The target is Immunity protein 26: MNKQRDKIGALFSLELSAGQIAFGRKVNKEESVFFDFVTDTLSPESIAKAYESRVAFRIPVMKYAVTSGRWKIVDCSRPVGPELAQPGKYFMQDKLTGAFSIYQQGEISPCDRIDVEGLECAAVWEPEHVEDRLRDYFARKPNLWFEQLKPV

The starting binder is a nanobody: EVQLLESGGGLVQPGGSLRLSCAASGFTLSKYTMSWVRQAPGKGPEWVSGIYFFSGSTYYAASVKGRFTISRDNSKNTLYLQMNSLRAEDTAVYYCARRDETPGKSDSDPRGQGTLVTVSS

The site spans target strands around Met92 and Tyr103, loops at Lys95 to Thr97 and Cys121 to Glu126, and the helical residues His129, Trp145 and Leu149. The binder's CDR2 lies against the strands and nearby loops, its framework meets target Asp94, Leu96 and Thr97, and its CDR3 reaches from target Lys95 to the helices. Numbering is sequential along each chain and follows no antibody scheme. All structures and outcomes here are computed predictions, unverified by experiment.

The first design has lysine in place of binder Arg99 and tyrosine in place of Asp109. After these edits, predicted affinity is much higher. Arg99 only grazes the target, whereas Lys99 hydrogen-bonds to the backbone of target Gln93 and rests against Lys95, which binder position 109 no longer steadily touches. Binder Glu101 gains a backbone hydrogen bond with target Val124, while binder Pro103 loses one to target His129. Neither edit can be credited alone, and both enter the parent sequence, the best so far and the basis for further edits.

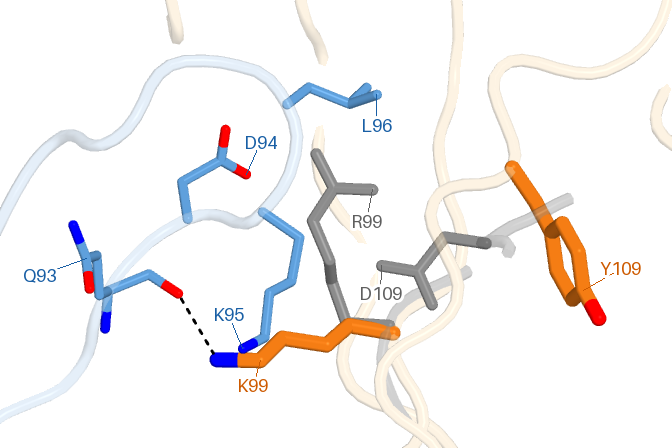
Lysine and tyrosine in place of binder Arg99 and Asp109, with old side chains gray, new ones orange and target Gln93 to Leu96 blue. Here and below, any dashes link polar atoms that lie close in one sampled model; the text follows the consensus of the predictions, so the two can differ.

Methionine in place of binder Pro103, with tyrosine in place of Ser108, is predicted to be a strongly affinity-reducing change. In the parent, Pro103 nestles among target Ala123, Trp125, Trp145 and Leu149, while binder Ser108 has no lasting contact. The variant cannot be placed reliably, so it is only an inference that this hydrophobic patch prefers proline's compact, rigid ring.

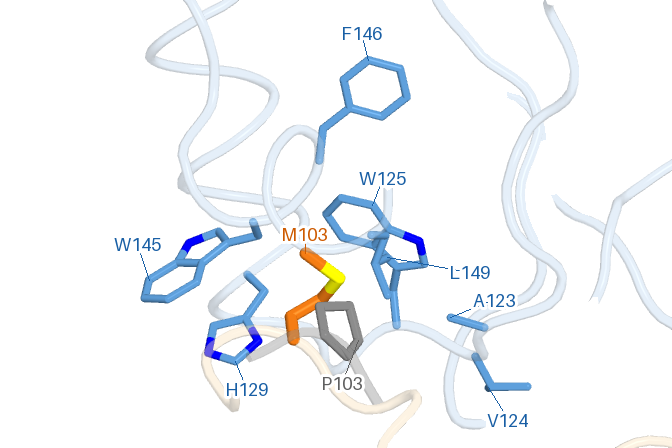
Methionine in place of binder Pro103, with target Trp125, Trp145 and Leu149.

If the binder acquires valine in place of both Tyr52 and Tyr59, leucine in place of Lys99 and phenylalanine in place of Pro103, the complex is expected to be far less stable. No dependable binding mode emerges. Both parent tyrosines cover target Met92 and Ile108, which valines may be too short to reach, but every edited residue is a contact and any could be responsible.

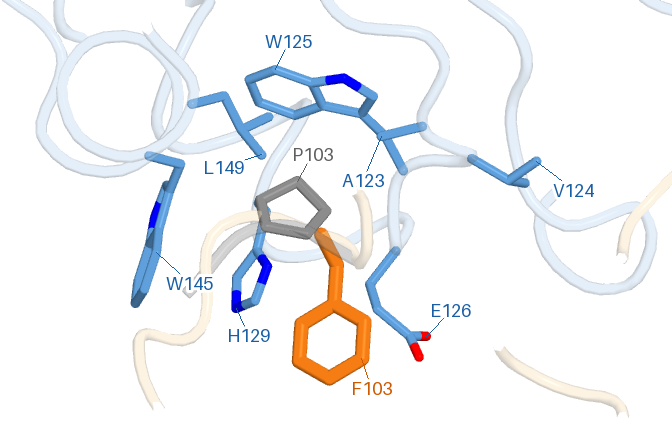
Phenylalanine in place of binder Pro103, with target Trp125, His129 and Trp145.

With phenylalanine in place of its Tyr52, the binder is predicted to fall far short of the parent sequence. Tyr52 lies against target Met92, Tyr103 and Ile108 and hydrogen-bonds to the backbone of Ala122. The variant docks differently, with Phe52 against target Gln148. Only a hydroxyl has been removed, which suggests that its hydrogen bond helps set the binder's orientation.

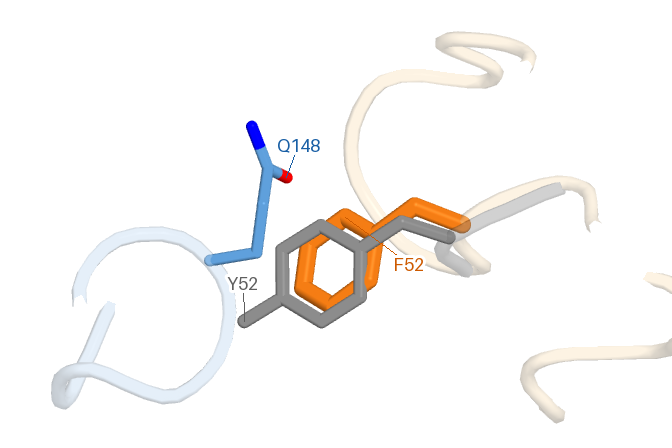
Phenylalanine in place of binder Tyr52 beside target Gln148, with the old binder laid onto the new pose.

Glutamine in place of binder Lys99 helps predicted binding. The lysine's bond to the target Gln93 backbone gives way to hydrogen bonds with target Asp94 and the Lys95 backbone. A neutral amide can both donate and accept, which plausibly suits this polar turn. Binder Ser35 also bonds to target Asp94, and binder Trp47 and Pro103 pick up target Pro110 and His129 respectively, although binder Glu101 loses its backbone bond. Gln99 joins the parent sequence.

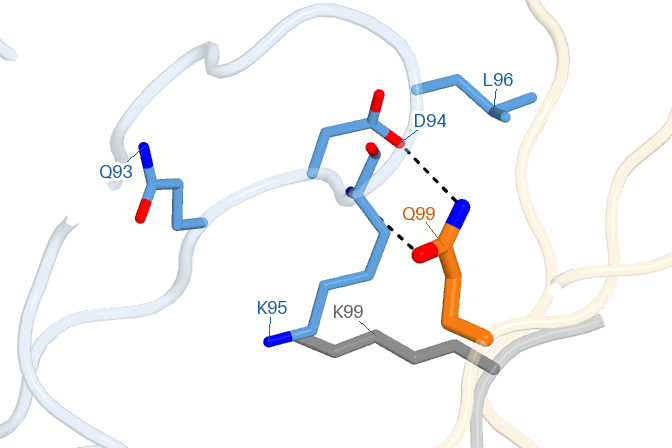
Glutamine in place of binder Lys99, with target Gln93, Asp94 and Lys95.

The next design puts alanine in place of binder Phe54, threonine in place of Ala97, proline in place of Asp100 and glycine in place of Tyr109. Computed affinity is much lower, and the binder's position is uncertain. Alanine removes a ring that covers target Glu30, Pro60 and Val124, while proline and glycine may reshape CDR3 beside target Lys95. These possibilities cannot be separated.

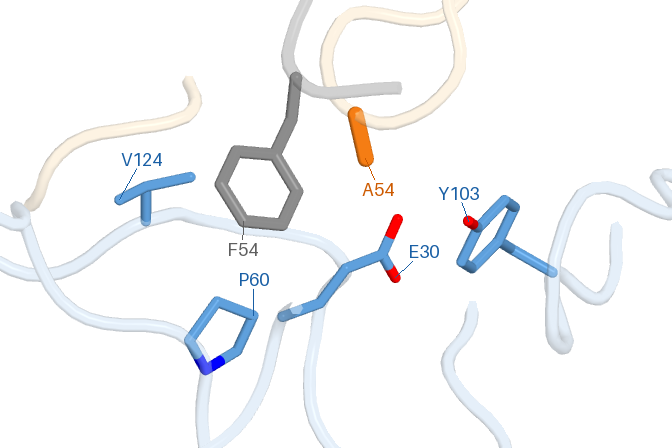
Alanine in place of binder Phe54, with target Glu30, Pro60 and Val124.

Tyrosine in place of binder Gln99, with aspartate in place of Tyr109, sharply reduces modelled affinity. Tyr99 still hydrogen-bonds to target Asp94 but not to the Lys95 backbone, and binder Asp109 only skims that lysine. Binder Glu101 regains its backbone bond, but Ser35, Trp47 and Tyr52 each lose a contact. The bulky ring may fit the turn less well than glutamine, though the aspartate could also contribute.

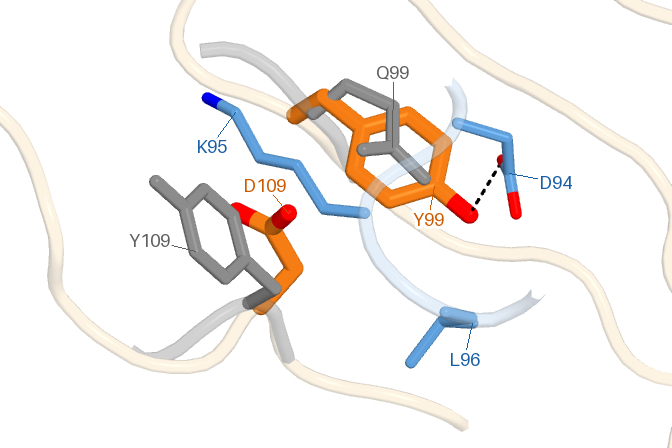
Tyrosine and aspartate in place of binder Gln99 and Tyr109, with target Asp94, Lys95 and Leu96.

Given arginine in place of binder Phe54, threonine in place of Ser57, isoleucine in place of Gly104 and tryptophan in place of Tyr109, the complex is predicted to be much less stable. In the parent, Ser57 hydrogen-bonds to the target Gly106 backbone, and the binder's Gly104 backbone bonds to target Gln148. Branched side chains might disturb these close approaches, and the Phe54 ring is again missing, but there is no trustworthy structure to distinguish the causes.

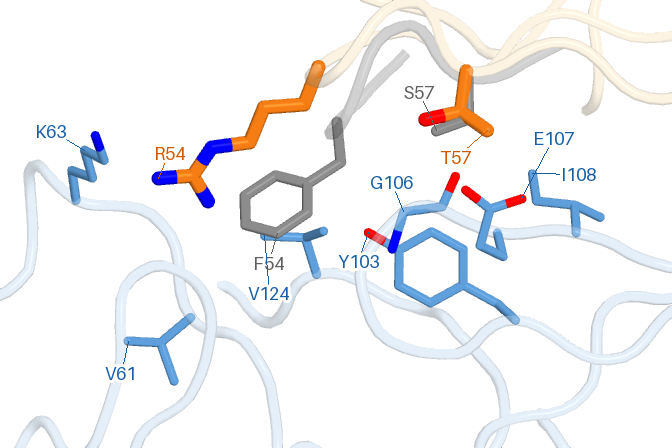
Arginine and threonine in place of binder Phe54 and Ser57, laid onto the earlier design's pose, with target Tyr103, Gly106, Ile108 and Val124.

With methionine in place of its Tyr59 and tyrosine in place of Pro103, the binder is expected to underperform the parent sequence by a wide margin. It finds no convincing position on the target. The edits remove a ring spanning target Met92, Ser101 and Ile108 and add bulk beside target Trp125 and Trp145, and either might be enough to spoil the fit.

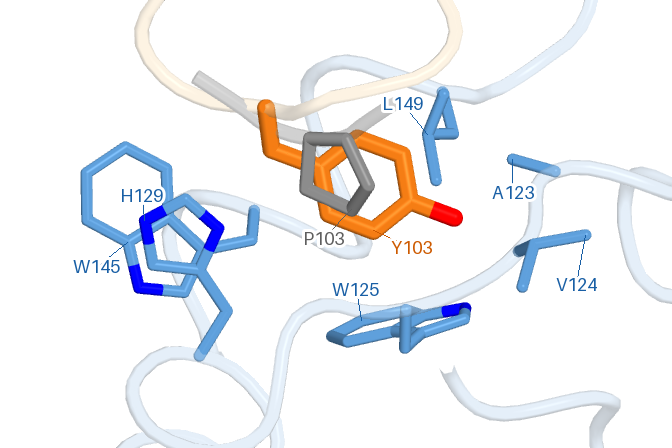
Tyrosine in place of binder Pro103, with target Trp125, His129, Trp145 and Leu149.

Combining leucine in place of binder Tyr52, histidine in place of Gln99, phenylalanine in place of Glu101 and proline in place of Tyr109 greatly hurts predicted binding. The variant's contacts are unresolved. Replacing Tyr52 and Gln99 puts the hydrogen bonds to target Ala122, Asp94 and Lys95 at risk together, so the result says little about any one edit.

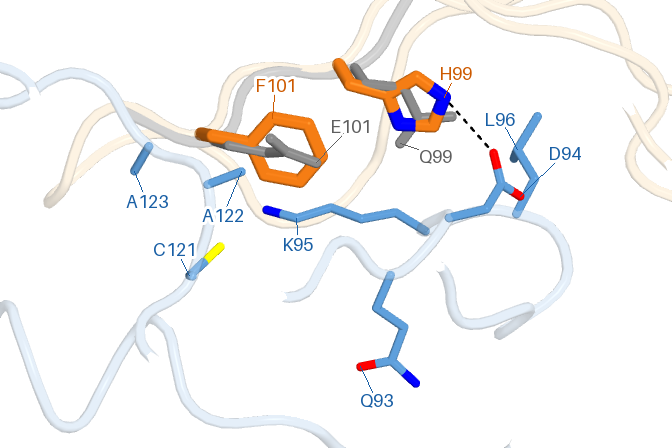
Phenylalanine and histidine in place of binder Glu101 and Gln99, with target Asp94, Lys95, Cys121 and Ala123.

With valine in place of binder Thr102, predicted affinity is lower. Threonine brushes target Glu126, whereas valine, which trades a hydroxyl for a methyl, sits against both target Met62 and Glu126. The added contact does not explain the decline.

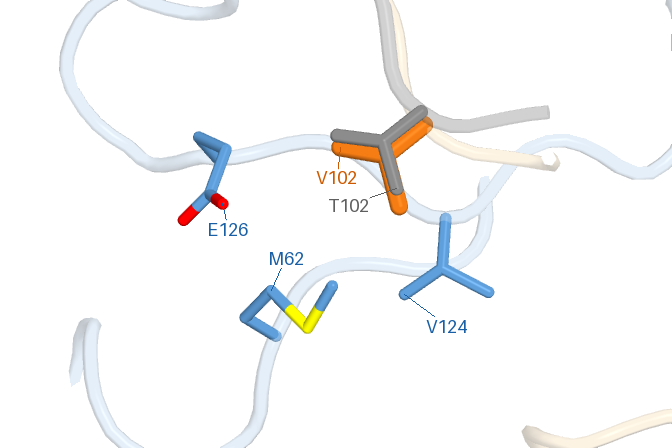
Valine in place of binder Thr102, with target Met62, Val124 and Glu126.

Asparagine in place of binder Tyr52 is computed to be a strongly affinity-reducing edit, and it leaves no well-defined complex. Asparagine can hydrogen-bond, but it is probably too short to reach the target Ala122 backbone while covering Met92 and Tyr103. Taken with the phenylalanine result, this suggests that the position needs both ring and hydroxyl.

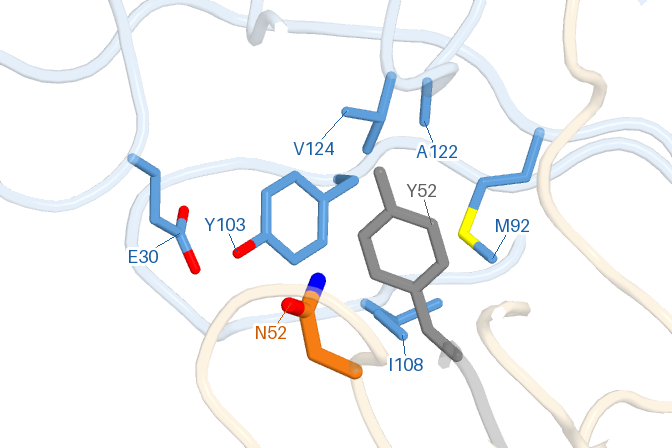
Asparagine in place of binder Tyr52, with target Met92, Tyr103 and Ala122.

If the binder takes tyrosine in place of Ser55 and valine in place of Tyr109, the complex is expected to be less stable. Position 55 leaves target Tyr103 for Lys29, Glu30 and Gly106, while binder Val109 keeps target Lys95 and adds Leu96. The small serine's fit against target Tyr103 may be worth more than the new contacts, but neither edit is tested alone.

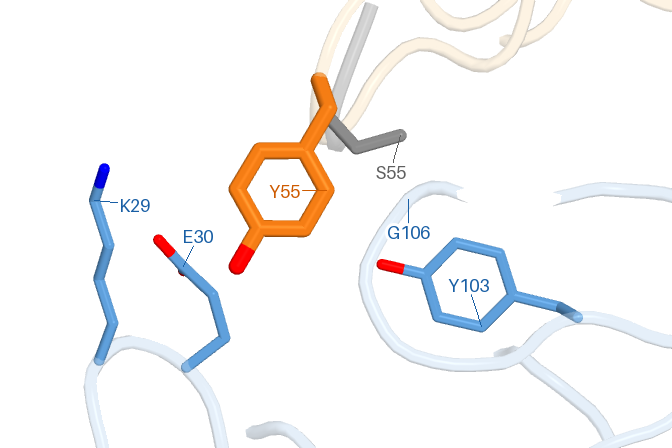
Tyrosine in place of binder Ser55, with target Lys29, Glu30, Tyr103 and Gly106.

With phenylalanine in place of both Leu29 and Glu101, valine in place of Thr102 and arginine in place of Lys105, the binder is predicted to outbind the parent sequence. Where Glu101 touches target Ala123, Phe101 lies against target Met92 and Cys121 and restores the backbone bond with Val124. Binder Val102 meets target Met62 and Glu126, which binder Arg105 only grazes. Binder Phe29, like the leucine, has no steady contact, and Pro103 loses its packing against target His129.

An aromatic ring against sulfur-containing side chains is a plausible source of the gain, especially as Val102 alone is unfavorable. However, Phe101 is never isolated, and it does not rescue the earlier design containing Leu52. All four edits pass into the parent sequence.

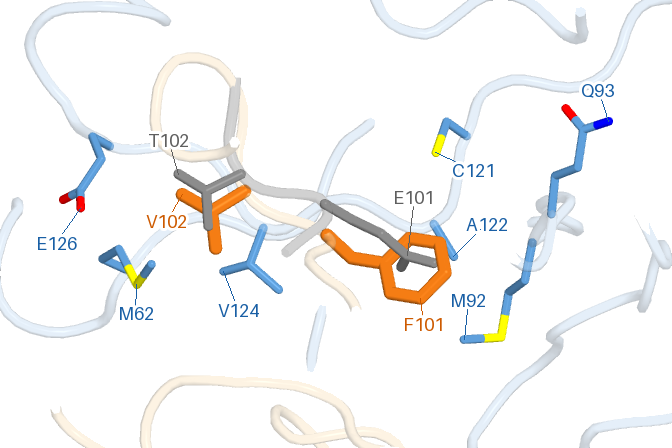
Phenylalanine and valine in place of binder Glu101 and Thr102, with target Met62, Met92, Cys121, Val124 and Glu126.

A design with tryptophan in place of binder Tyr52, tyrosine in place of Phe54, aspartate in place of Phe101 and threonine in place of Val102 badly hurts modelled binding. Trp52 keeps the tyrosine's neighbors but lacks its bond to target Ala122. Binder Asp101 gives up target Met92, Cys121 and the Val124 bond, and binder Thr102 makes only glancing contact. A new hydrogen bond from binder Tyr54 to the target Glu30 backbone apparently cannot compensate.

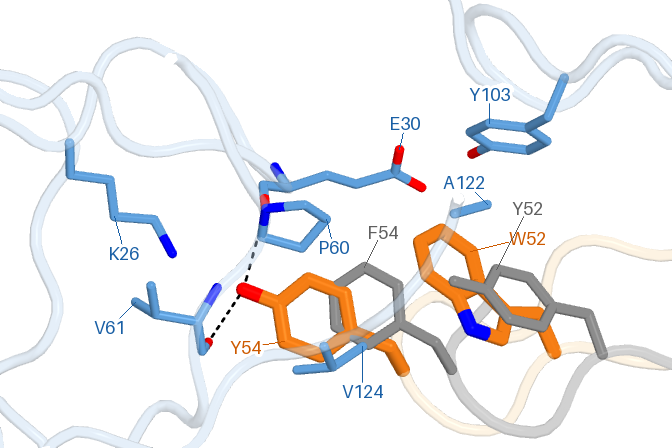
Tryptophan and tyrosine in place of binder Tyr52 and Phe54, with target Glu30, Pro60, Tyr103 and Ala122.

With arginine in place of binder Tyr59 and leucine in place of Phe101, predicted affinity is much lower. Arg59 hydrogen-bonds to target Ser101 but leaves Met92. Binder Leu101 keeps the backbone bond to target Val124 but loses Met92 and Cys121. Binder Phe53 and Ser55 gain interactions, while framework Val37 and Trp47 lose some. Both edits withdraw from target Met92, a likely reason for the decline.

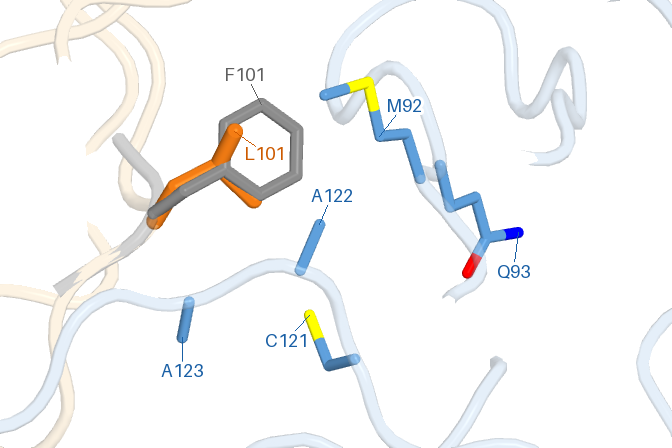
Leucine in place of binder Phe101, with target Met92, Cys121 and Ala122.

The best design overall carries Phe29, Gln99, Phe101, Val102, Arg105 and Tyr109, and is predicted to bind far better than the starting nanobody: EVQLLESGGGLVQPGGSLRLSCAASGFTFSKYTMSWVRQAPGKGPEWVSGIYFFSGSTYYAASVKGRFTISRDNSKNTLYLQMNSLRAEDTAVYYCARQDFVPGRSDSYPRGQGTLVTVSS

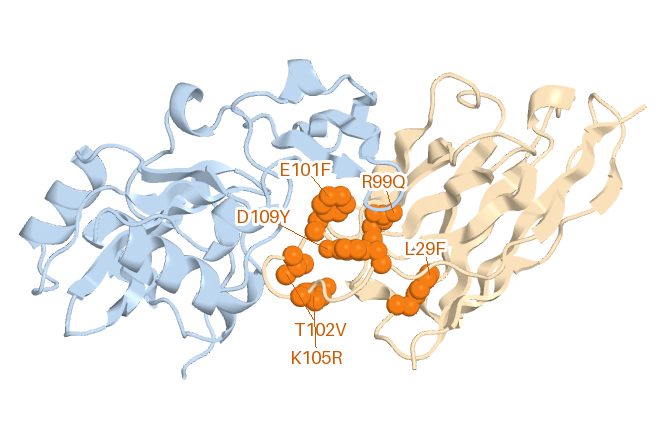
The whole final complex, with the target pale blue, the binder pale orange and side chains that differ from the start as orange spheres.

The predictions favor a binder that surrounds target Met92 with aromatic rings, supplied here by Tyr52, Tyr59 and Phe101, and that hydrogen-bonds to the target's backbone. Single edits give the clearest support to tyrosine at binder position 52, reaching target Ala122, and to glutamine at 99, engaging target Asp94 and Lys95. Combined edits more tentatively favor proline at binder position 103 against the target's tryptophans, phenylalanine at 54 over target Pro60 and Val124, and small serines at 55 and 57. Framework Trp47 and Val37 cover the region around target Thr97, though neither is varied.

The predictions argue against losing the ring or hydroxyl of binder Tyr52 and, less certainly, against enlarging Pro103 or stripping the rings from positions 54, 59 and 101. Extra contact alone is a poor guide, since a side chain can touch more of this target and still lower predicted affinity.